Shaping an antibody against a TusA family sulfurtransferase

The target is a TusA family sulfurtransferase from Gammaproteobacteria, possibly one domain of the protein: MSAPIREFDVSGVAAPFYVLRAKQVLDQMAVGQILALTTDAPHAPREIRSLVEHLGHQLVSGEATGGSHRFMIRRL

The starting binder is an antibody Fv: VH: EVKLEESGGGLVQPGGSMKLSCVASRFTKRLKLFNWVRQSPEKGLEWVAQIENLDGEIATHYAESVKGRFTISRDDSKSSVYLQMNNLRAEDTGIYYCTGSSFDNWGQGTLVTVSA VL: DIVMTQAAPSVPVTPGESVSISCRSSKSSSGFFFPLQLYWFLQRPGQSPQLLIYRVSDRQSGVPDRFSGSGSGTAFTLRISRVEAEDVGVYYCMQVPLFSITFGAGTKLELK

Folding the sequences together gives this model.
């Protein structure tokens, strides 16, 4: 099964609210799908890693550009 | 720099209705989430309601004390967030503030007095 | 669901002293899947709330370093070293366990 990418931009939303929304989206996704999450939250690398580890998903990549973060998360 | 200004407060009788407004001086796409927080001498600060627009989907949340009586809404074309308050009670009296998801920018507040 | 308790309704101080303000949560959020979001605010007379501390211990931009936050589990502390007259006002803690938001009742810092 191909792993389609779902884009989700939560820029402008502070913790914990953007984390809760990311969890809600991941819960609705099919196994193997990838979430491309974009956020400007300053502590996002630690917060998203913690979410992904707690839920048992896979953090595929994380990039930072100009105060923005983009994470690729595989639903497992 | 975003400036928030609340308005619409005043005197109202118990059981009455009132609509508050919060206008943002620069309502950008990054201003996705707003809260109403009220303050009274008896209870201090008390969260009231939240509205969020993510990818065109509107989500709202309410404190249990106001659920069913208050409705939060937004009009992005007017850079505004609203709080419709119905069936008002004496305990709803207070200064009402709007603030964003980081709680680092607050308006000046608008006073609501519910009294016979 | 969560009650935030600030046991001291007021704390008298002399300028130059250090003081601590306590906040206790009725429920630990250490079992949740994301970091605790514990906030401290100062409200000076006639002013809107001012954010001081977020994420338990991170100072908001522009807040002097004599303000510091600490704590874990259910017990949190705001420390103010070398209190100044402009620090008087009511201090509130706040927690965001889910989508709901809960404030403590406040602790008034006042000059002796």
């Amino acid at each position: 099964m191909s792993a389609p990418i779902r884009e989700f931009d939560v820029s402008g939303v502070a913790a914990p609210f953007y984390v809760l929304r990311a969890k809600q989206v991941l819960d609705q996704m099919a196994v193997g799908q990838i979430l491309a999450l974009t956020t400007d939250a300053p502590h996002a690398p630690r917060e998203i890693r913690s979410l992904v580890e707690h839920l048992g998903h896979q953090l595929v990549s994380g990039e930072a550009t100009g105060g923005s973060h983009r994470f690729m998360i595989r639903r497992l | 720099e975003v400036k928030l200004e609340e308005s619409g407060g005043g005197l109202v009788q118990p059981g009455g209705s009132m609509k508050l407004s919060c206008v943002a001086s620069r309502f950008t796409k990054r201003l996705k989430l707003f809260n109403w927080v009220r303050q009274s001498p008896e209870k201090g600060l008390e969260w009231v309601a939240q509205i969020e627009n993510l990818d065109g989907e509107i989500a709202t949340h309410y404190a249990e004390s106001v659920k069913g009586r208050f409705t939060i809404s937004r009009d992005d074309s007017k850079s505004s967030v609203y709080l419709q308050m119905n069936n008002l009670r004496a305990e709803d009296t207070g200064i009402y503030y709007c603030t964003g998801s980081s709680f680092d920018n607050w308006g000046q507040g608008t006073l609501v007095t519910v009294s016979a | 669901d969560i009650v935030m308790t600030q046991a001291a309704p007021s704390v008298p101080v002399t300028p130059g002293e250090s003081v601590s303000i306590s906040c206790r949560s009725s429920k630990s959020s250490s079992g949740f899947f994301f970091p605790l979001q514990l906030y401290w605010f100062l409200q000076r007379p006639g002013q809107s709330p001012q954010l001081l501390i977020y994420r338990v211990s991170d100072r908001q931009s522009g807040v002097p370093d004599r303000f510091s936050g600490s704590g874990s589990g259910t017990a949190f502390t705001l420390r103010i070293s070398r209190v100044e007259a402009e620090d008087v006002g009511v201090y509130y803690c706040m927690q965001v366990p889910l989508f709901s938001i809960t404030f403590g009742a406040g602790t008034k810092l006042e000059l002796k």

The site spans a strand (R6, F8, D9), the loop from V10 to A15, and a helix presenting P16, F17, V19, L20, R21, K23 and Q24. Alongside lie the loop residues D40 and H43 and a helical stretch bearing E47, S50, L51 and H54.

Binder residues carry H: or L: for the heavy or light chain and are numbered sequentially along each chain; target residues have no prefix. Every structure and binding change here comes from a prediction model, and none is measured. Each variant is compared with the template, the best design up to that point.

What happens when L:L98->Y and L:F99->V move the aromatic ring one place along CDR-L3? Predicted affinity is essentially unchanged, and the template stays. L:F99 lies against L20, R21 and Q24, whereas valine makes no lasting contact. Tyrosine, meanwhile, settles onto L20, which L:L98 only grazes. The gain and the loss may cancel.

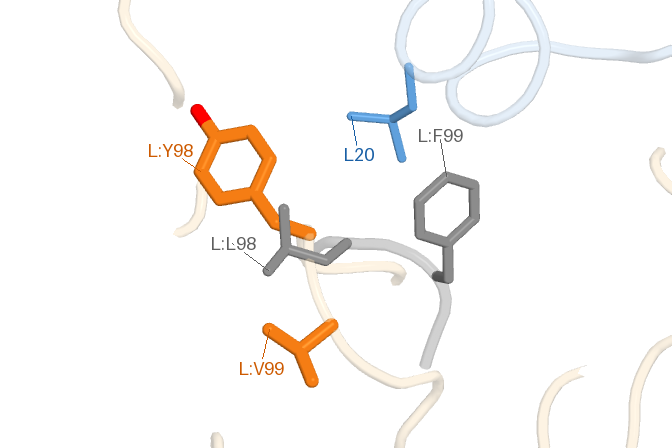
L:L98->Y and L:F99->V near L20, with the old binder laid onto the new pose, old side chains gray, new ones orange and target residues blue. Each close-up shows one of several predicted models, with close polar atoms joined by dashes; the text follows the consensus of the predictions, so the two can differ.

How about L:F33->Y in CDR-L1 together with L:V96->F in CDR-L3? The predicted effect is strongly negative, and the model cannot place the binder reliably. In the template, L:F33 sits among L20, K23, L51 and H54, while L:V96 meets P16 and F17. Burying a hydroxyl could be costly, as could fitting a ring into a valine's space, but the pair does not tell us which.

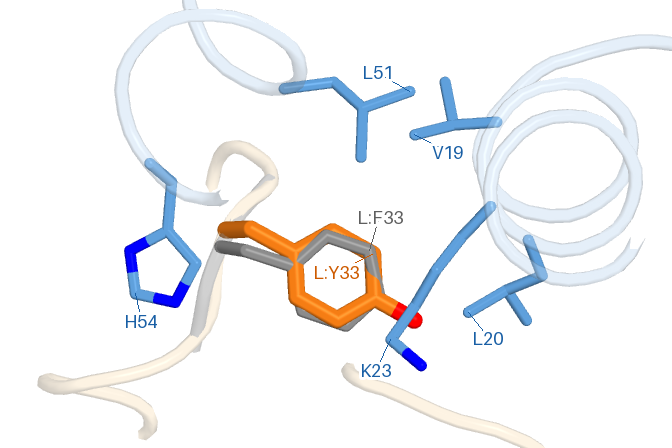
L:F33->Y with target residues V19, L20, K23, L51 and H54.

Can two charged residues turn neutral, through H:E52->Y in CDR-H2 and L:R55->L in CDR-L2? This variant ranks far lower, again without a dependable binding mode. H:E52 forms a salt bridge with R21. L:R55, though close to the like-charged R46, pairs with E47 and hydrogen-bonds to H43, neither of which a leucine side chain can do. Those losses or the bulk of tyrosine could be responsible.

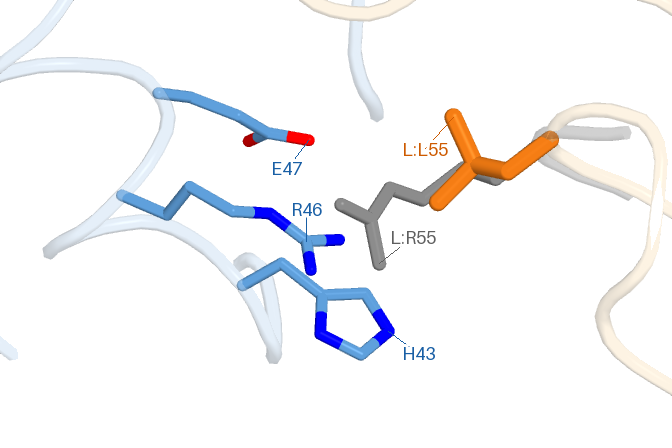
L:R55->L with H43, R46 and E47.

What does L:F99->W do by itself? Predicted affinity increases, and this becomes the template. Where phenylalanine meets L20, R21 and Q24, tryptophan lies against F17 and L20. Its broader ring plausibly covers these exposed hydrophobic side chains better. H:L33 and H:L54 also gain contact with V13, while hydrogen bonds from H:K32 and L:Y39 to the target backbone drop out. As the only mutation, the tryptophan earns the credit.

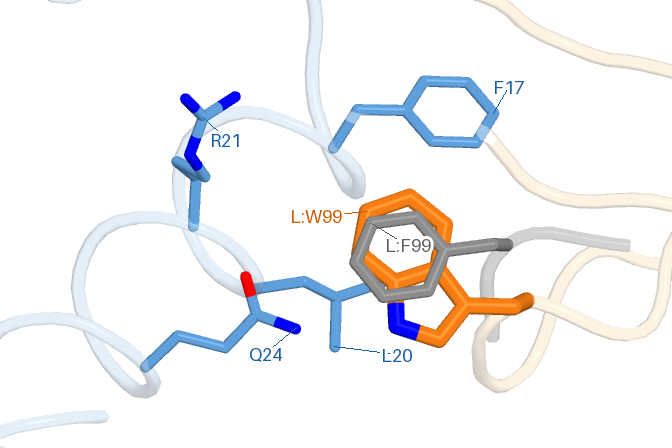
L:F99->W with F17, L20, R21 and Q24.

Do the conservative mutations H:L54->I in CDR-H2 and L:Q37->N in CDR-L1 matter? The pair is favored by the calculation, and both are carried forward. Isoleucine keeps F8, V10 and R21 but leaves V13. The shorter asparagine withdraws from A15 and hardly reaches P16. Elsewhere, H:K32 and L:Y39 recover their hydrogen bonds to the backbones of D9 and A15, so trimming these contacts may let neighbors seat better.

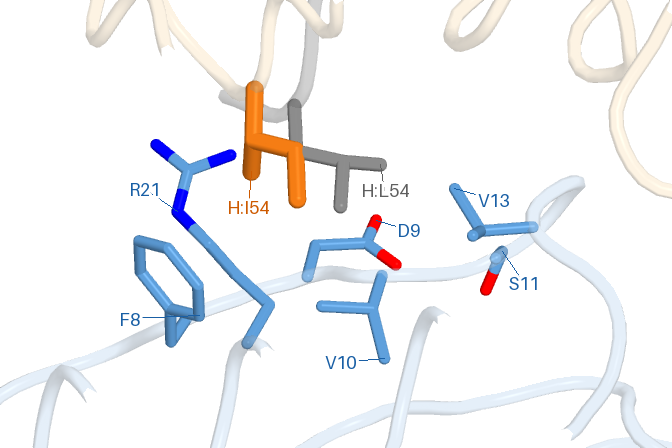
H:L54->I with F8, D9, V10, S11, V13 and R21.

Suppose the light chain takes L:G31->Y and L:Y39->I? It comes out behind in the prediction, and neither is kept. The glycine only brushes H54, and the tyrosine replacing it finds no stable partner. Isoleucine cannot reproduce the hydrogen bond from L:Y39 to the A15 backbone. That loss, or the loss of glycine's flexibility, may outweigh the new hydrogen bonds that appear elsewhere.

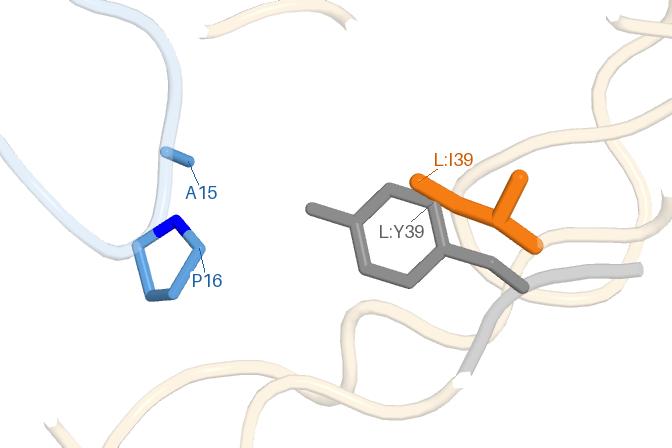
L:Y39->I with A15 and P16.

What follows from H:R30->T in CDR-H1 and the charge reversal H:E57->R in CDR-H2? Predicted affinity decreases, so the template stands. H:R30 only skims G12 in this template, and threonine has no regular contact. H:E57, however, makes a salt bridge with R6, and arginine puts a positive charge beside that same residue. Trading attraction for repulsion is the likelier cause.

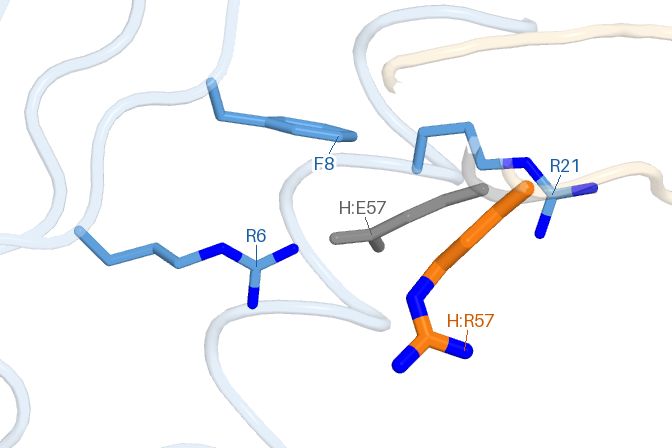
H:E57->R with R6, F8 and R21.

Does swapping isomers, H:L31->I in CDR-H1 and L:I101->L in CDR-L3, make a difference? The variant ranks about level, and the template is retained. H:31 stays clear of the target with either residue. At L:101, leucine loosens the contact that isoleucine has with F17, but H:S101 moves against that ring and may compensate.

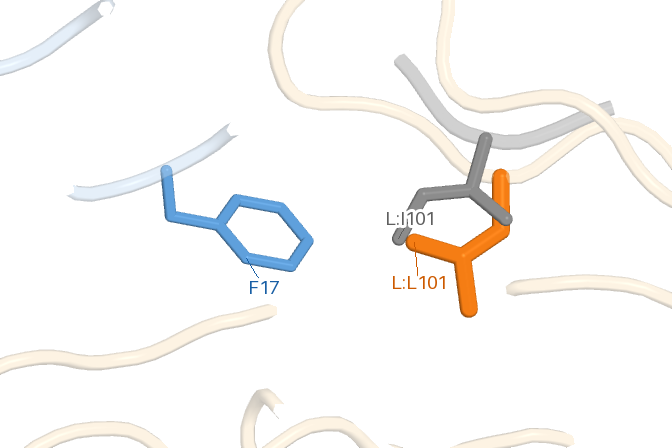
L:I101->L with F17.

What if H:S101->N in CDR-H3 is combined with L:W99->L? The combination is heavily disfavored by the calculation. Leucine keeps L20 but gives up the tryptophan's contact with R21. Asparagine retains the serine's contacts with V13 and A14 and adds F17 and a hydrogen bond to the G12 backbone. Yet H:K32 loses its bonds to the D9 and S11 backbones, and H:E57 its salt bridge with R6. A mutation can gain contacts locally while the wider interface suffers.

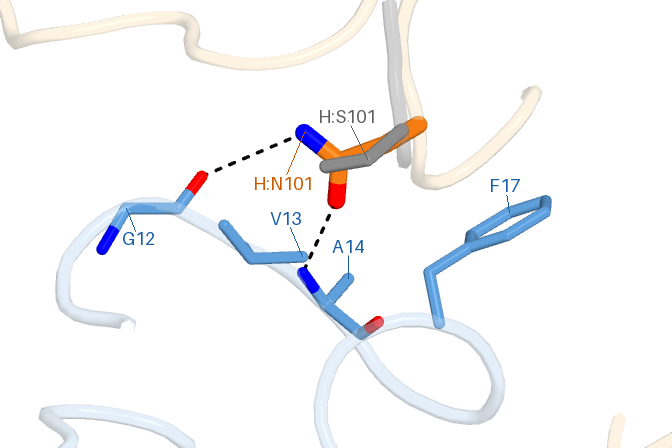
H:S101->N with G12, V13, A14 and F17.

How does CDR-L3 respond to the larger side chains of L:V96->I and L:L98->F? The predicted effect is positive, and both join the template. Isoleucine meets P16 and F17, as valine does, with one more carbon. Phenylalanine rests on L20, which leucine scarcely reaches. L:W99 and H:S101 also close onto F17, and the serine gains a hydrogen bond to the G12 backbone. The hydrophobic face of the helix appears more fully covered.

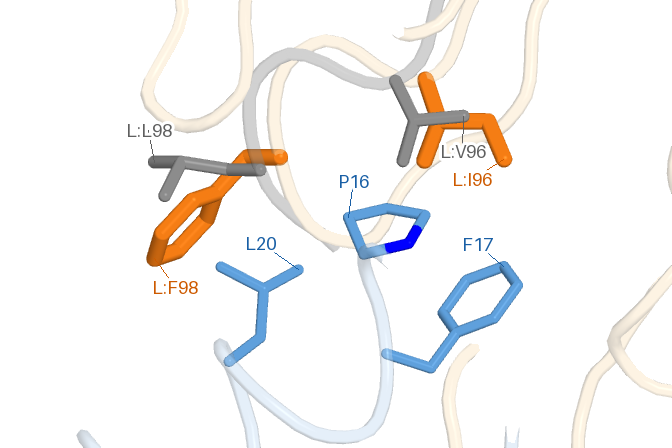
L:V96->I and L:L98->F with P16, F17 and L20.

And H:S101->N with a different partner, H:R30->G? Predicted affinity decreases sharply, and the template holds. In this template H:R30 leans on G12 and forms a salt bridge with D40, and glycine does neither. Asparagine keeps the bond to the A14 backbone but not the one to G12, and H:K32 again loses its hold on D9. The recurrence suggests that asparagine disturbs the fit along this loop, although it is not tested alone.

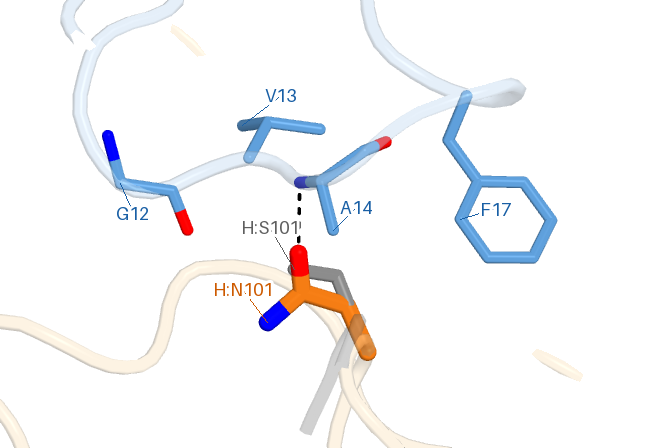
H:S101->N with G12, V13, A14 and F17.

Where does CDR-H2 stand after H:E52->L and H:I54->V? It comes out ahead in the prediction, and the template takes both. Leucine gives up the salt bridge with R21 but still lies against it, and valine keeps F8 while releasing V10 and R21. H:E57 now pairs with R21, and H:H61 hydrogen-bonds to Q24. Arginine has a hydrocarbon stem as well as a charged tip, so leucine may suit the stem while another acid serves the tip.

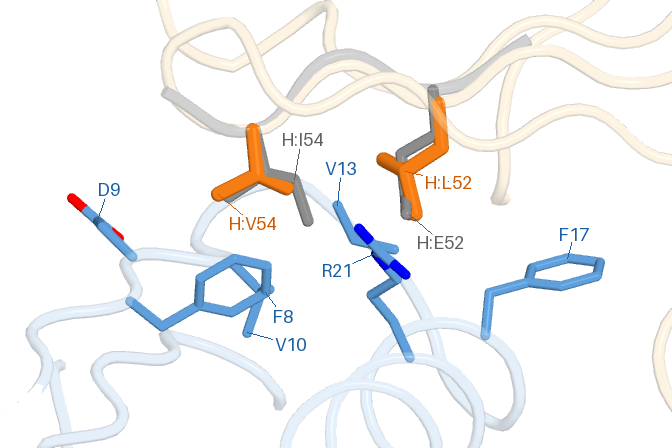
H:E52->L and H:I54->V with F8, D9, V10, V13, F17 and R21.

What about H:L52->I alongside L:P35->T in CDR-L1? The calculation has no real preference, so the template is unchanged. Isoleucine preserves the contact with R21 and adds V13. Threonine loses the proline's contact with E47 and only just reaches R46. Either both mutations are tolerated or their effects offset.

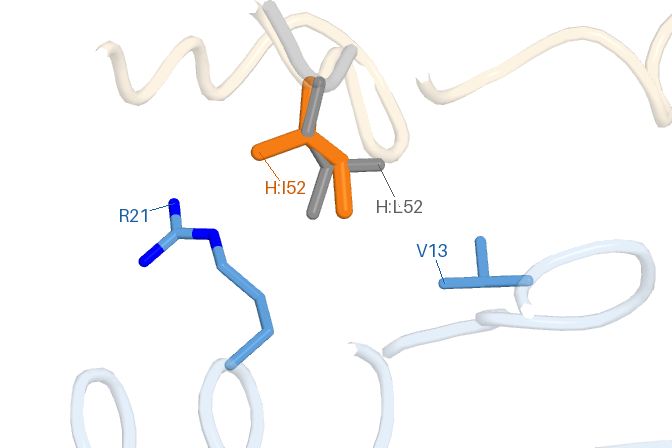
H:L52->I with V13 and R21.

What do H:L52->K and H:S101->T bring? The variant falls far behind in the prediction, with no trustworthy placement on the target. Lysine would put a positive charge where leucine touches R21. Threonine keeps a hydroxyl but adds a methyl group where serine fits against the backbone of G12 and A14. Repulsion and crowding are both reasonable guesses.

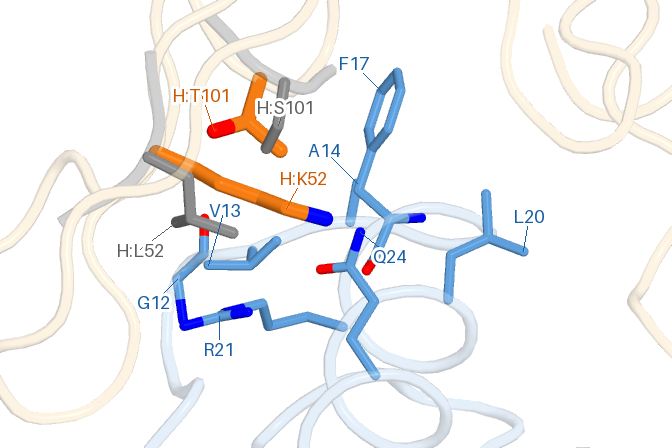
H:L52->K and H:S101->T, laid onto the template's pose, with G12, V13, A14, F17, L20, R21 and Q24.

How does H:A59->E in CDR-H2 fare with the reversion L:F98->L? The pair ranks lower and is set aside. Glutamate keeps the alanine's contact with R21 and adds a salt bridge, but leucine largely pulls away from L20, and the H:H61 bond to Q24 disappears. With H:E57 already paired to R21, another acid may add too little to make up for the missing ring.

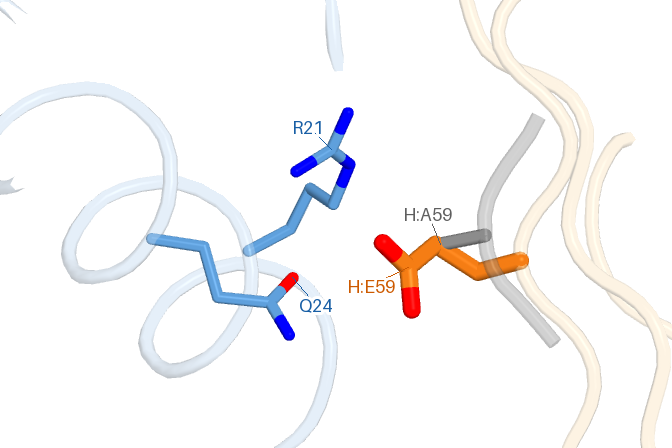
H:A59->E with R21 and Q24.

And if L:F98->L comes with H:E57->I instead? The predicted effect is negative, leaving the template in place. Glutamate bridges to R6 and R21, whereas isoleucine only brushes them and F8. Leucine again makes scant contact with L20. This fits a preference for an acid at H:57 and a ring at L:98, though their shares cannot be separated.

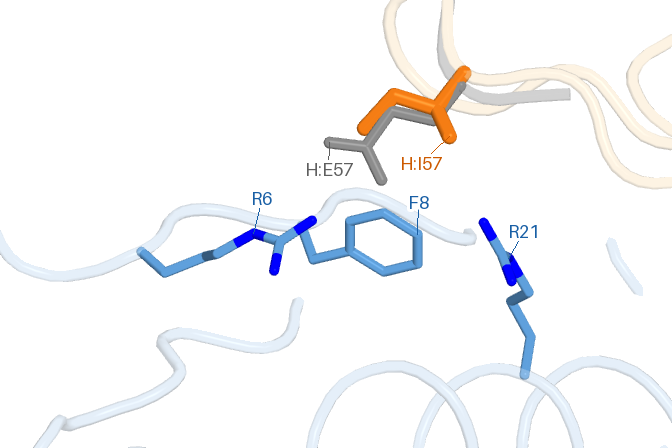
H:E57->I with R6, F8 and R21.

What comes of the smaller hydrophobic residues in H:L52->V and L:F33->L? They are disfavored by the calculation, and neither is adopted. Valine still touches R21, though H:E57 and H:A59 lose their hold on it. L:F33 spans V19, L20, K23, L51 and H54, with a backbone hydrogen bond to S50, while leucine keeps only L20. Neighboring L:F32 moves onto V19, L20 and L51, apparently without making up the difference.

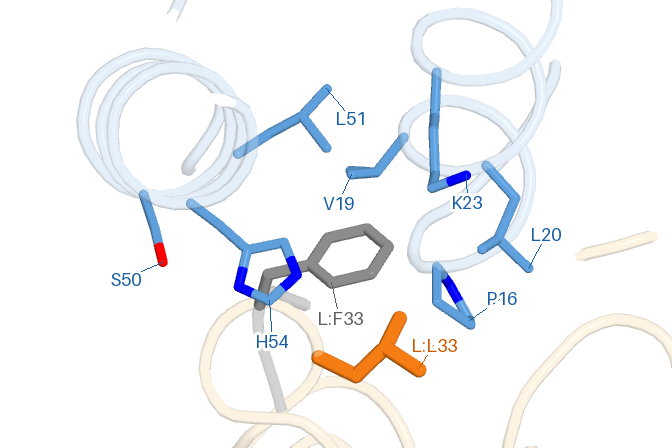
L:F33->L with P16, V19, L20, K23, S50, L51 and H54.

What is the effect of H:L33->P in CDR-H1 with H:F103->L in CDR-H3? Predicted affinity decreases greatly, and the model settles on no convincing complex. Both original residues press against F17. Leucine removes an aromatic partner of that ring, and proline may reshape the backbone beside H:K32, so either could undo the fit.

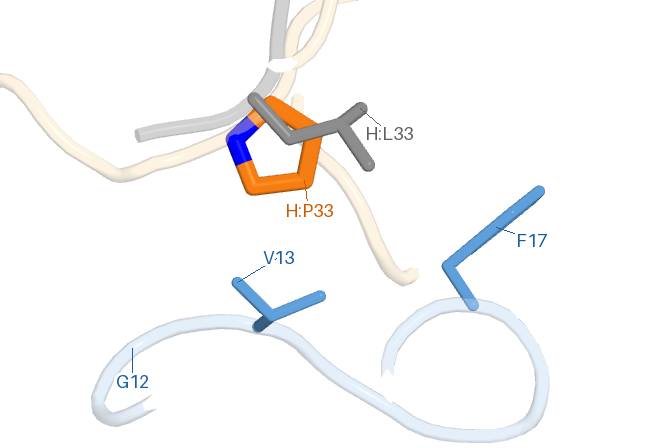
H:L33->P with G12, V13 and F17.

The best design is therefore the template that emerged from H:E52->L and H:I54->V. It also carries L:Q37->N, L:V96->I, L:L98->F and L:F99->W, and it ranks far higher than the start, with a confidently predicted interface.

Its sequence is: VH: EVKLEESGGGLVQPGGSMKLSCVASRFTKRLKLFNWVRQSPEKGLEWVAQILNVDGEIATHYAESVKGRFTISRDDSKSSVYLQMNNLRAEDTGIYYCTGSSFDNWGQGTLVTVSA VL: DIVMTQAAPSVPVTPGESVSISCRSSKSSSGFFFPLNLYWFLQRPGQSPQLLIYRVSDRQSGVPDRFSGSGSGTAFTLRISRVEAEDVGVYYCMQIPFWSITFGAGTKLELK

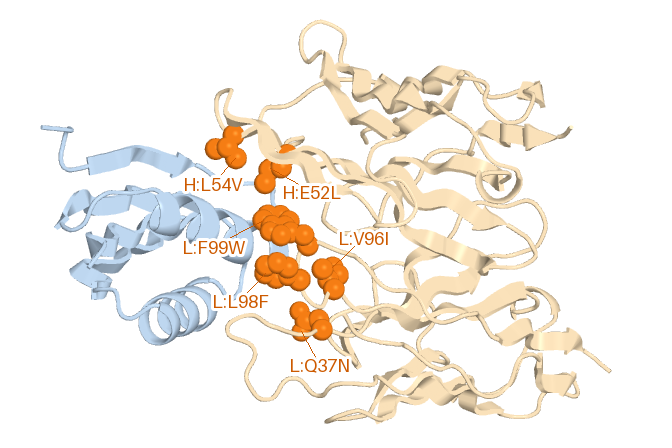
The final complex, with the target pale blue, the binder pale orange and side chains that differ from the start as orange spheres.

So what does this target want from a binder? Above all, the predictions favor hydrophobic cover for P16, F17 and L20. Tryptophan at L:99 has the most direct support, since most other mutations come in pairs. It works alongside a ring at L:98 and isoleucine at L:96, while H:L33, H:F103 and L:I101 surround F17. L:F33 and L:F34 extend the cover over V19, with L:F33 reaching L51 and H54.

Around that core, the predictions favor an acid at H:57 for R6 and R21, leucine or isoleucine at H:52 against R21, and a compact branched residue at H:54 against F8. The loop from D9 to A14 offers backbone hydrogen bonds to H:K32 and the small H:S101, while H:R30 and L:R55 supply polar partners for D40 and H43.

The predictions disfavor variants that put positive charge near R6 or R21, enlarge H:S101, replace L:F33 or L:Y39, force a ring into L:96, or strip the heavy chain's packing around F17. An added salt bridge or contact is worth judging by what the rest of the modelled interface gives up for it.